# Varying a nanobody against a RelE/StbE family toxin

The starting design was a 118-residue nanobody, modelled against the helices and a neighbouring strand of an addiction module toxin of the RelE/StbE family. Every structure here, and every verdict on binding, was computed rather than measured.

Target sequence: MSYYNVEMTEKAKKQLLKMDSRTQIFILNYLKNTIEKLENPRSQGKLLRGKYKGSWRYRVGNYRLLATINDKKVLIYVFEIGHRREVYR

Starting nanobody: EVQLVESGGGLVQPGGSLTLSCAASGSLSDFHSLAWYRQAPGKKRELVAGILSNLTTIYMDSVKGRFTISRDNAKNSVYLQMNSLRAEDTAVYYCAAATLEDLLRFYWGQGTLVTVSS

Predicted complex (target, then binder):
């Protein structure tokens, strides 16, 4: 049984910090207490196609979190955070 | 190394009040987010209240209107004022903090037990 560590790129961190304070706490709590606690990191979310082919998308409320899942490093690496209508730009 | 120490837990009757304190070994200005979490026996740990460096607060719906999170930079402490306590508030309460440098690296205290019982 392995729990994956979650990390963010500097881009994703900047995106999060521009959001309102309630959203920042909401997303941080989701990453720390939901995503990091998944035994299978792919039990939530969906595999992406097109521009982000091979990446994974998690969804919390009206927000989408784009990540790469590295099974060798046991790491979920969030590289983009945005409102669901803006994430794919 | 950051250390957080909670205090103020105890036994209280339903309808009563308690104030929890969390003393930090480092400056509170180093933390982007500070929060209180709780874990009841057999339950998952849940967020109770949070406060950001800009003093914006957030509360879970079940405690909104009864609990108030605050911070005192001069005392390097975070507080949770708990009013109108109910049996379902019984839990170990944990103080948590995250720095701006690594928002997902949470520092945790050891917890303080709150028991609400007749």
């Amino acid at each position: 049984m392995s729990y994956y560590n979650v990390e963010m790129t500097e881009k994703a961190k900047k995106q999060l910090l521009k959001m309102d304070s309630r959203t920042q706490i909401f997303i941080l709590n989701y990453l720390k207490n939901t995503i990091e606690k998944l035994e299978n990191p792919r039990s939530q979310g969906k595999l992406l196609r097109g521009k982000y082919k091979g990446s994974w998308r998690y969804r919390v409320g009206n927000y989408r979190l784009l990540a790469t899942i590295n099974d060798k490093k046991v790491l979920i690496y969030v590289f983009e955070i945005g409102h669901r209508r803006e994430v794919y730009r | 190394e950051v250390q957080l120490v909670e205090s103020g837990g105890g036994l209280v009757q339903p309808g009563g009040s308690l104030t929890l304190s969390c003393a930090a070994s480092g400056s509170l200005s180093d933390f982007h987010s500070l929060a209180w979490y709780r874990q009841a026996p057999g339950k998952k740990r849940e967020l109770v209240a949070g406060i950001l460096s800009n003093l914006t607060t957030i509360y879970m719906d079940s405690v909104k209107g009864r609990f108030t999170i605050s911070r005192d930079n001069a005392k390097n402490s975070v507080y949770l004022q708990m009013n109108s306590l109910r049996a379902e508030d019984t839990a170990v309460y944990y103080c948590a903090a995250a720095t701006l440098e690594d928002l997902l690296r949470f520092y945790w205290g050891q917890g303080t037990l709150v028991t609400v019982s007749s």

Numbering runs sequentially along each chain, without an antibody scheme. The nanobody's CDR3 laid Leu100, Leu103, Leu104 and Phe106 across the target's Val6 to Met8 strand and adjacent helices. CDR2 covered the target helix around Ser21 and Ile25, while His32 of CDR1 reached target Leu17 and Gln24. In the framework, Tyr37 and Leu47 met target Asn29, and Arg45 lay near the similarly charged target Lys37.

## Tyrosine in place of Phe106

Phe106 in CDR3 rested against target Lys32. Tyrosine here gave a predicted loss relative to the start, and no reliable bound arrangement emerged. The added hydroxyl may have been hard to accommodate where the ring met the lysine's hydrocarbon stem.

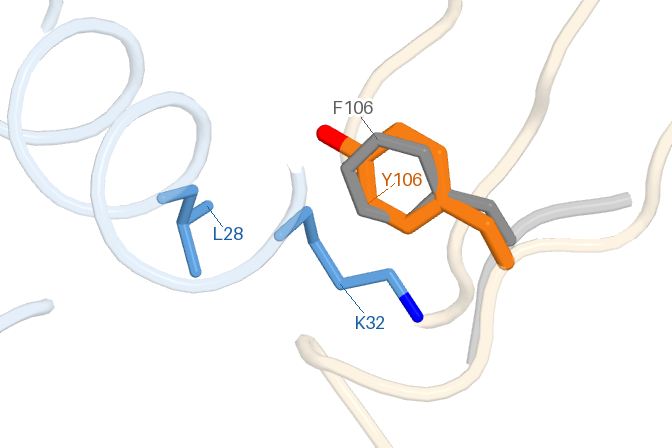
Tyrosine (orange) in place of Phe106 (gray), with target Leu28 and Lys32 in blue. The close-ups each come from a single predicted structure, whose polar contacts are dashed; some don't hold up in repeat predictions, and the text doesn't count them.

## Alanine in place of Leu103

The next design shortened Leu103 of CDR3, which lay against target Met8, Lys13 and Leu17, to alanine. The result was a predicted loss, with the nanobody's placement uncertain. A methyl group probably could not fill the space between strand and helix as leucine had.

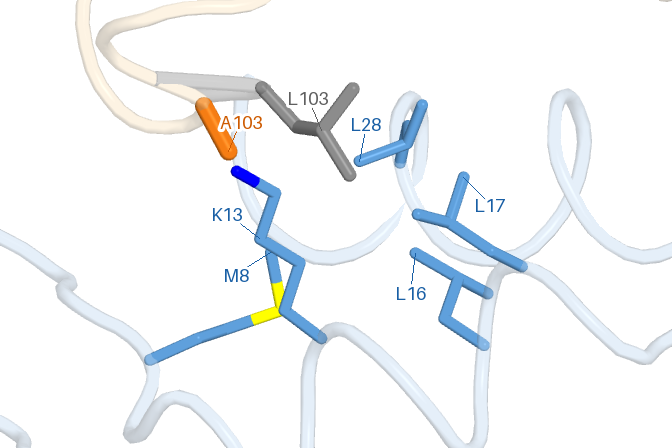
Alanine in place of Leu103, overlaid on the earlier pose, with target Met8, Lys13, Leu16, Leu17 and Leu28.

## Tyrosine in place of Ile51

Ile51 in CDR2 only grazed target Ile25. Replacing it with tyrosine brought a predicted loss and no dependable model of the complex. So marginal a contact does not explain the result, though a bulky ring might have disturbed the base of CDR2.

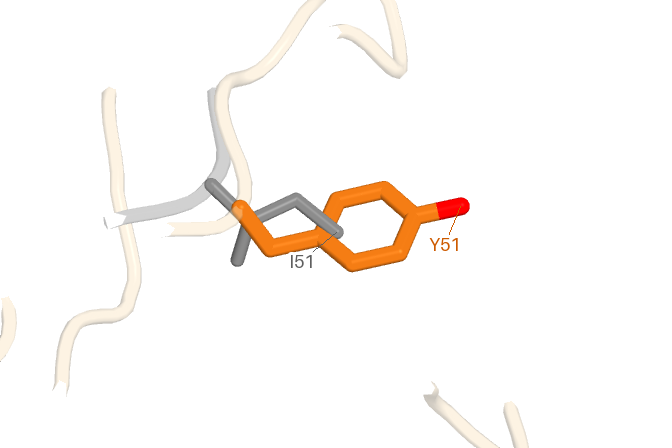
Tyrosine in place of Ile51, with no target residue near enough to draw.

## Glutamine in place of Ile58

Ile58 of CDR2 leaned on target Arg22 and Ile25. With glutamine there, the prediction was essentially unchanged, and the start remained the running best. Glutamine kept both contacts and reached target Phe26, while binder Tyr37 lost its hydrogen bond to target Asn33. Isoleucine's hydrophobicity apparently offered little net advantage.

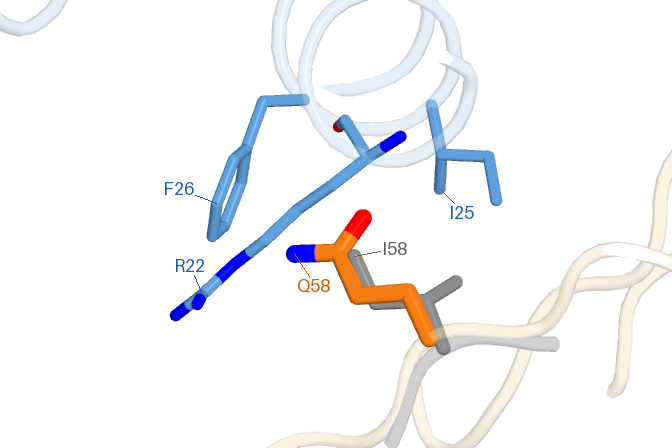
Glutamine in place of Ile58, beside target Arg22, Ile25 and Phe26.

## Glycine in place of Thr56

Thr56 in CDR2 sat against target Ser21. Glycine produced a predicted gain, and this design became the running best. The glycine only brushed target Ser21 and Ile25, but binder Leu103 now also met target Leu28. Removing a branched side chain may have relaxed the CDR2 turn and let the nanobody settle differently.

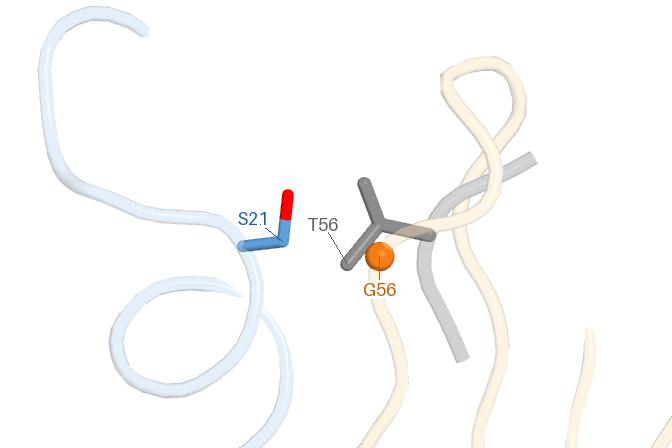
Glycine in place of Thr56, near target Ser21.

## Leucine in place of Phe106

With Gly56 carried forward, leucine replaced the Phe106 ring that lay on target Lys32. A predicted loss followed, and the complex could not be modelled with confidence. Taken with the tyrosine result, this suggested that the site favored a flat, wholly nonpolar ring.

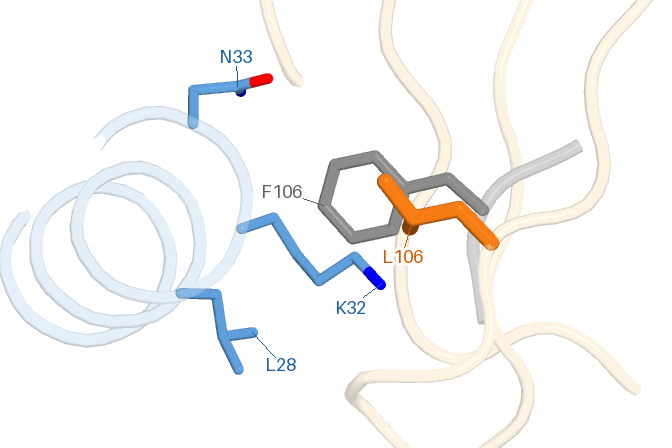
Leucine in place of Phe106, with target Leu28, Lys32 and Asn33.

## Lysine in place of Leu52

Leu52 of CDR2 nestled among target Ser21, Gln24 and Ile25. Lysine there caused a large predicted loss and left the binding geometry unresolved. Pressing a charge against this uncharged patch would probably strip away its water without offering a compensating partner.

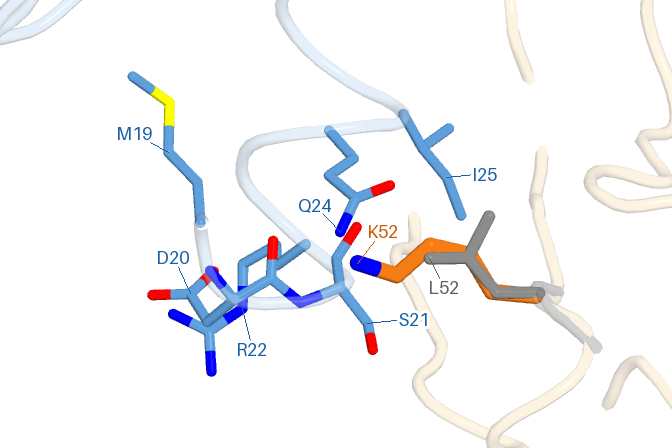
Lysine in place of Leu52, overlaid on the earlier pose, with target residues including Ser21, Gln24 and Ile25.

## Serine in place of Asn54

Asn54 in CDR2 was hydrogen-bonded to target Ser21. On changing it to serine, the predicted loss was large, and no trustworthy pose remained. Serine can also form hydrogen bonds, but it may have been too short to reach, or less able to support the turn.

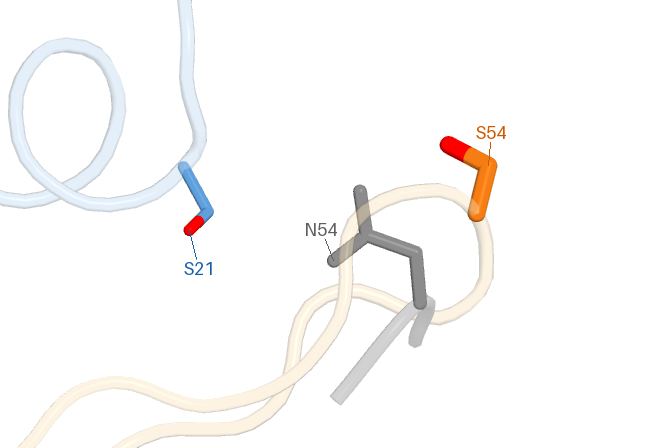
Serine in place of Asn54, next to target Ser21.

## Tyrosine in place of Leu104

Leu104 of CDR3 fitted against target Val6, Glu7, Met8 and Leu31, and made a backbone hydrogen bond with target Lys32. The tyrosine design suffered a large predicted loss. Its contacts could not be assigned reliably, but a long, polar-tipped ring was probably too much for this mostly hydrophobic recess.

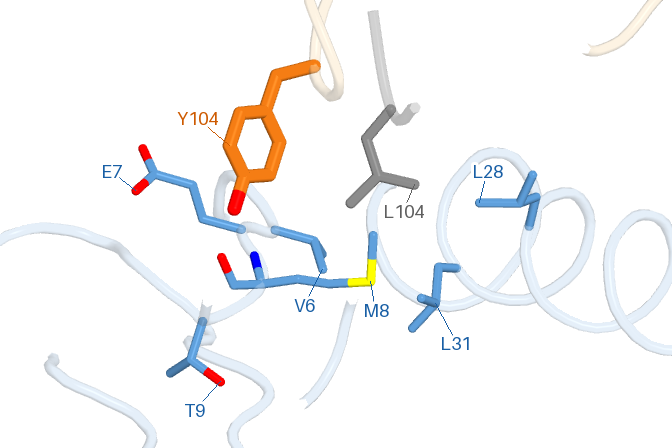
Tyrosine in place of Leu104, overlaid on the earlier pose, with target Val6 to Thr9, Leu28 and Leu31.

## Isoleucine in place of Gly56

Isoleucine was next substituted for Gly56, which lay just within reach of target Ser21 and Ile25. This meant a predicted loss, with no convincing placement, so glycine stayed. Both threonine and isoleucine branch close to the backbone, and either may have crowded or stiffened the turn.

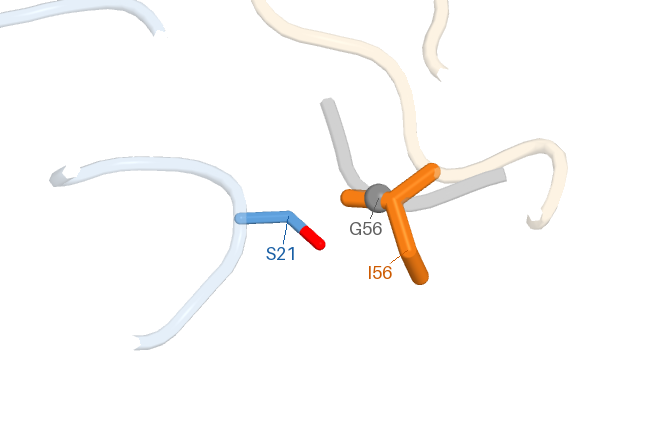
Isoleucine in place of Gly56, near target Ser21.

## Tyrosine in place of His32

His32 of CDR1 touched target Leu17 and hydrogen-bonded to target Gln24. Tyrosine delivered a predicted gain and joined Gly56 in the running best. It preserved both interactions, although binder Leu103 lost its contact with target Leu28. The contacts alone do not explain the gain; perhaps the larger ring covered target Leu17 better.

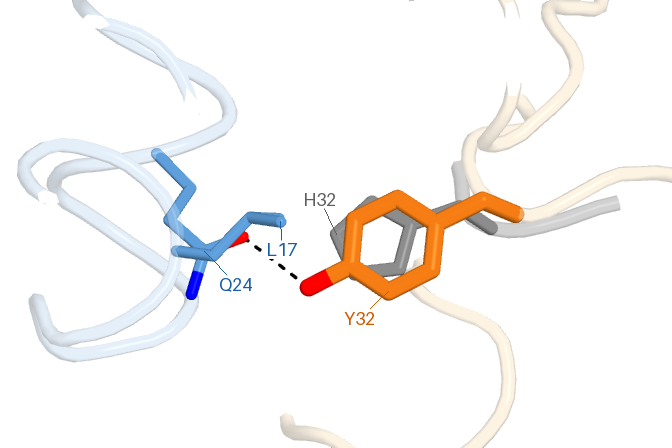
Tyrosine in place of His32, with target Leu17 and Gln24.

## Glycine in place of Ile58

This replacement removed the Ile58 side chain that bore on target Arg22 and Ile25. The predicted gain was large, and Gly58 was carried forward with Tyr32 and Gly56. Glycine only skimmed target Arg22, Ile25 and Phe26; elsewhere, binder Tyr37 came to rest on target Asn33, and binder Leu104 drew away from target Leu28. Since glutamine had done no better than isoleucine, bulk here had probably kept the helix from seating well.

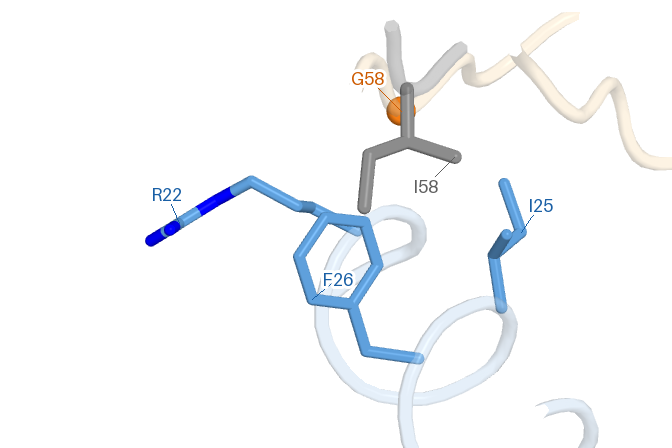
Glycine in place of Ile58, facing target Arg22, Ile25 and Phe26.

## Alanine in place of Gly58

Alanine added a methyl group where Gly58 lightly met target Arg22, Ile25 and Phe26. The prediction hardly moved, and glycine was retained. Alanine made fuller contact with all three, while binder Leu47 lost touch with target Ile25. The position seemed to call for smallness more than for glycine's flexibility.

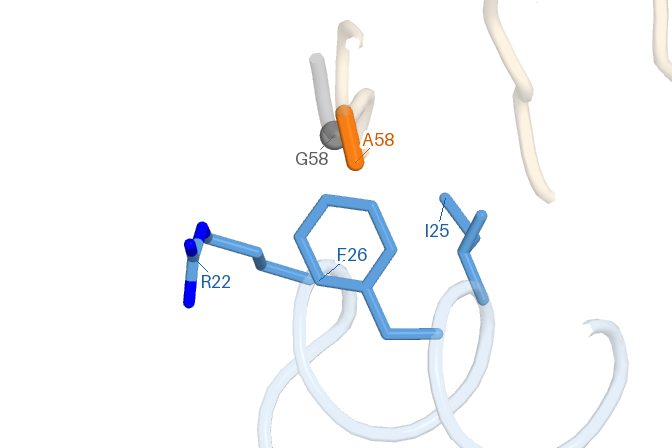
Alanine in place of Gly58, facing target Arg22, Ile25 and Phe26.

## Lysine in place of Leu52, alongside Tyr32 and Gly58

Leu52 still contacted target Ser21, Gln24 and Ile25 when lysine was tried in the newer running best. Again there was a large predicted loss and no credible pose. The intervening replacements had apparently made this patch no more hospitable to a charge.

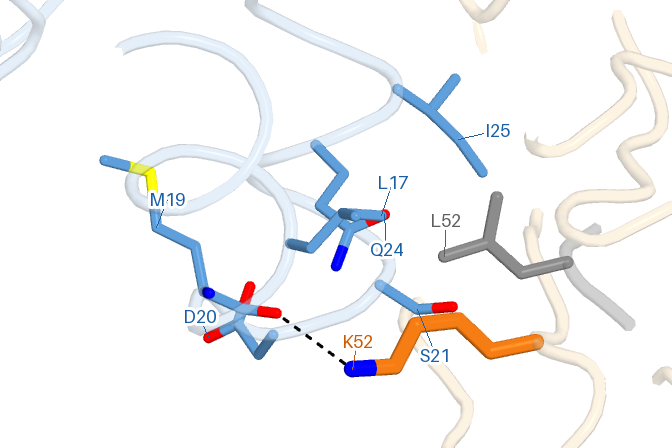
Lysine in place of Leu52, with target residues including Leu17, Ser21, Gln24 and Ile25.

## Arginine in place of Leu103

Leu103 by now lay against target Met8 and Lys13. Arginine in its place led to a predicted loss. It traded those contacts for a salt bridge with target Glu7. Binder Tyr32 gained contact with target Leu28, binder Tyr37 with target Lys32, and binder Tyr59 formed a backbone hydrogen bond with target Arg22. However, binder Leu104 lost its contact with target Leu31 and its backbone hydrogen bond to target Lys32. The new interactions probably could not repay the loosening of CDR3's hydrophobic core.

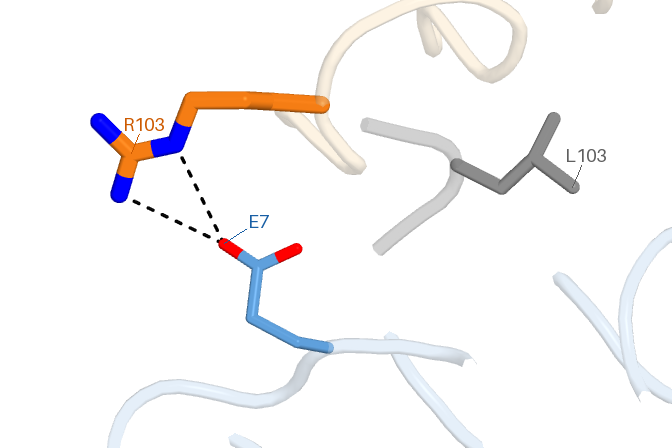
Arginine in place of Leu103, with the earlier binder overlaid on the new pose and target Glu7 drawn.

## Tyrosine in place of Ile51, alongside Tyr32, Gly56 and Gly58

Ile51, still in glancing contact with target Ile25, was once more changed to tyrosine. The design showed a predicted loss. This time it could be placed, and tyrosine touched that residue just as lightly. The contact offered no explanation, so the cost may have lain within the nanobody.

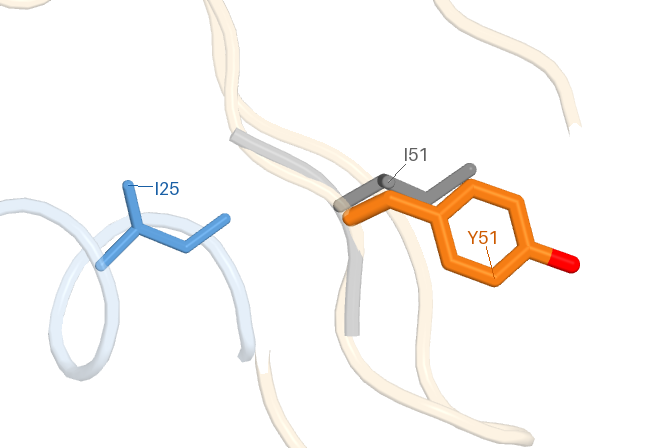
Tyrosine in place of Ile51, near target Ile25.

## Tryptophan in place of Tyr32

Binder Tyr32 covered target Leu17 and hydrogen-bonded to target Gln24. Tryptophan gave neither a clear predicted gain nor a loss, so tyrosine stayed. Both interactions survived, and binder Leu103 regained contact with target Leu17. Either large ring with a hydrogen-bonding group seemed able to serve this mixed surface.

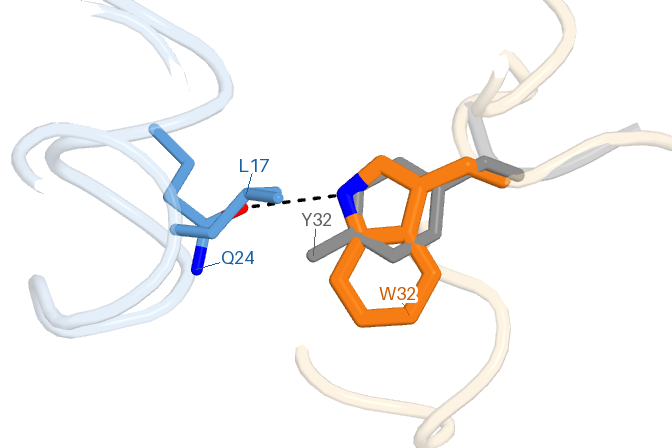
Tryptophan in place of Tyr32, with target Leu17 and Gln24.

## Aspartate in place of Asn54

In the running best, Asn54 now made only faint contact with target Ser21. Aspartate left the prediction about level and was not kept. Its contact was equally faint. Aspartate shares asparagine's shape and affinity for turns, which might explain why it was tolerated, though serine had been tried in a different background.

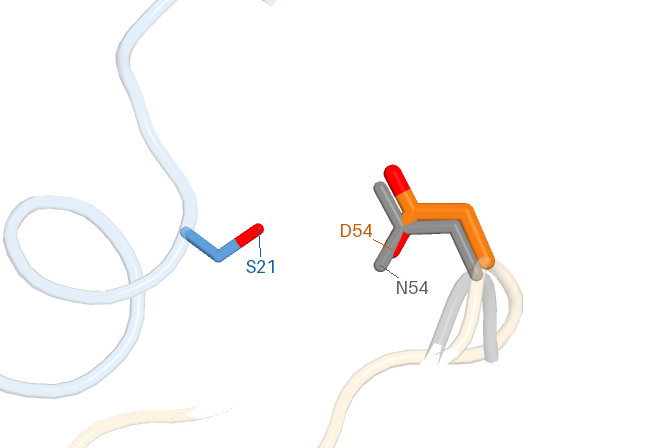
Aspartate in place of Asn54, next to target Ser21.

## Serine in place of Asp30

Asp30 of CDR1 had no consistent contact with the target. Serine made no appreciable predicted difference, and the running best stood. It found no steady partner either, as expected for a position outside the interface.

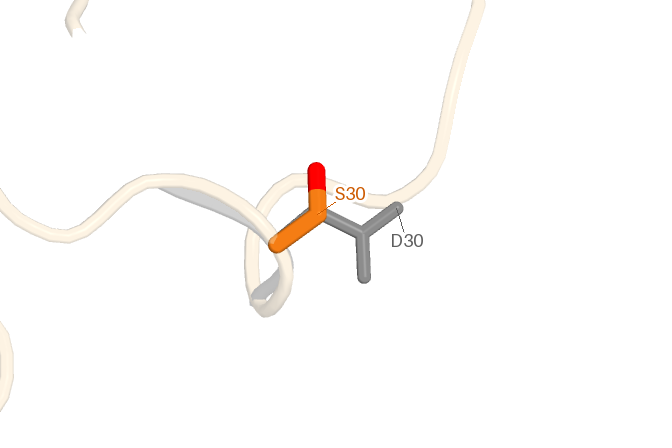
Serine in place of Asp30, with no target residue near enough to draw.

## The resulting design

The best design overall carried tyrosine in place of His32 and glycine in place of both Thr56 and Ile58. It showed a large predicted gain over the start, with a confidently modelled interface.

Final nanobody: EVQLVESGGGLVQPGGSLTLSCAASGSLSDFYSLAWYRQAPGKKRELVAGILSNLGTGYMDSVKGRFTISRDNAKNSVYLQMNSLRAEDTAVYYCAAATLEDLLRFYWGQGTLVTVSS

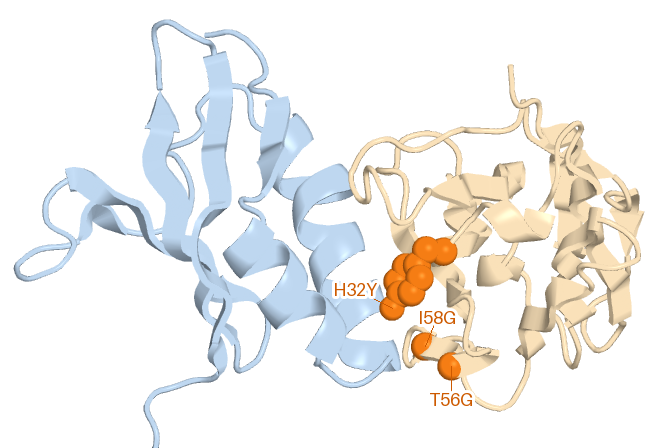
The whole final complex, with the target pale blue, the nanobody pale orange and the residues that differ from the start as orange spheres.

## What this target wants from a binder

The predictions favored a hydrophobic CDR3 spanning strand and helices: Leu103 on target Met8 and Lys13, Leu104 between the target strand and Leu31, and the plain ring of Phe106 on target Lys32. In CDR2 they favored Leu52 against target Ser21, Gln24 and Ile25. Binder Leu100, Tyr37, Arg45 and Leu47 also formed part of the interface, but were never varied.

Around these anchors, the predictions preferred tyrosine or tryptophan at binder position 32, asparagine or aspartate at 54, glycine at 56, and glycine or alanine at 58. They disfavored lysine at 52, serine at 54, branched side chains at 56, bulk at 58, tyrosine at 51, 104 or 106, and leucine at 106. At 103 they disfavored both alanine and arginine, despite the latter's salt bridge. Overall, they favored keeping the nonpolar anchors intact while leaving the target helix room beside CDR2.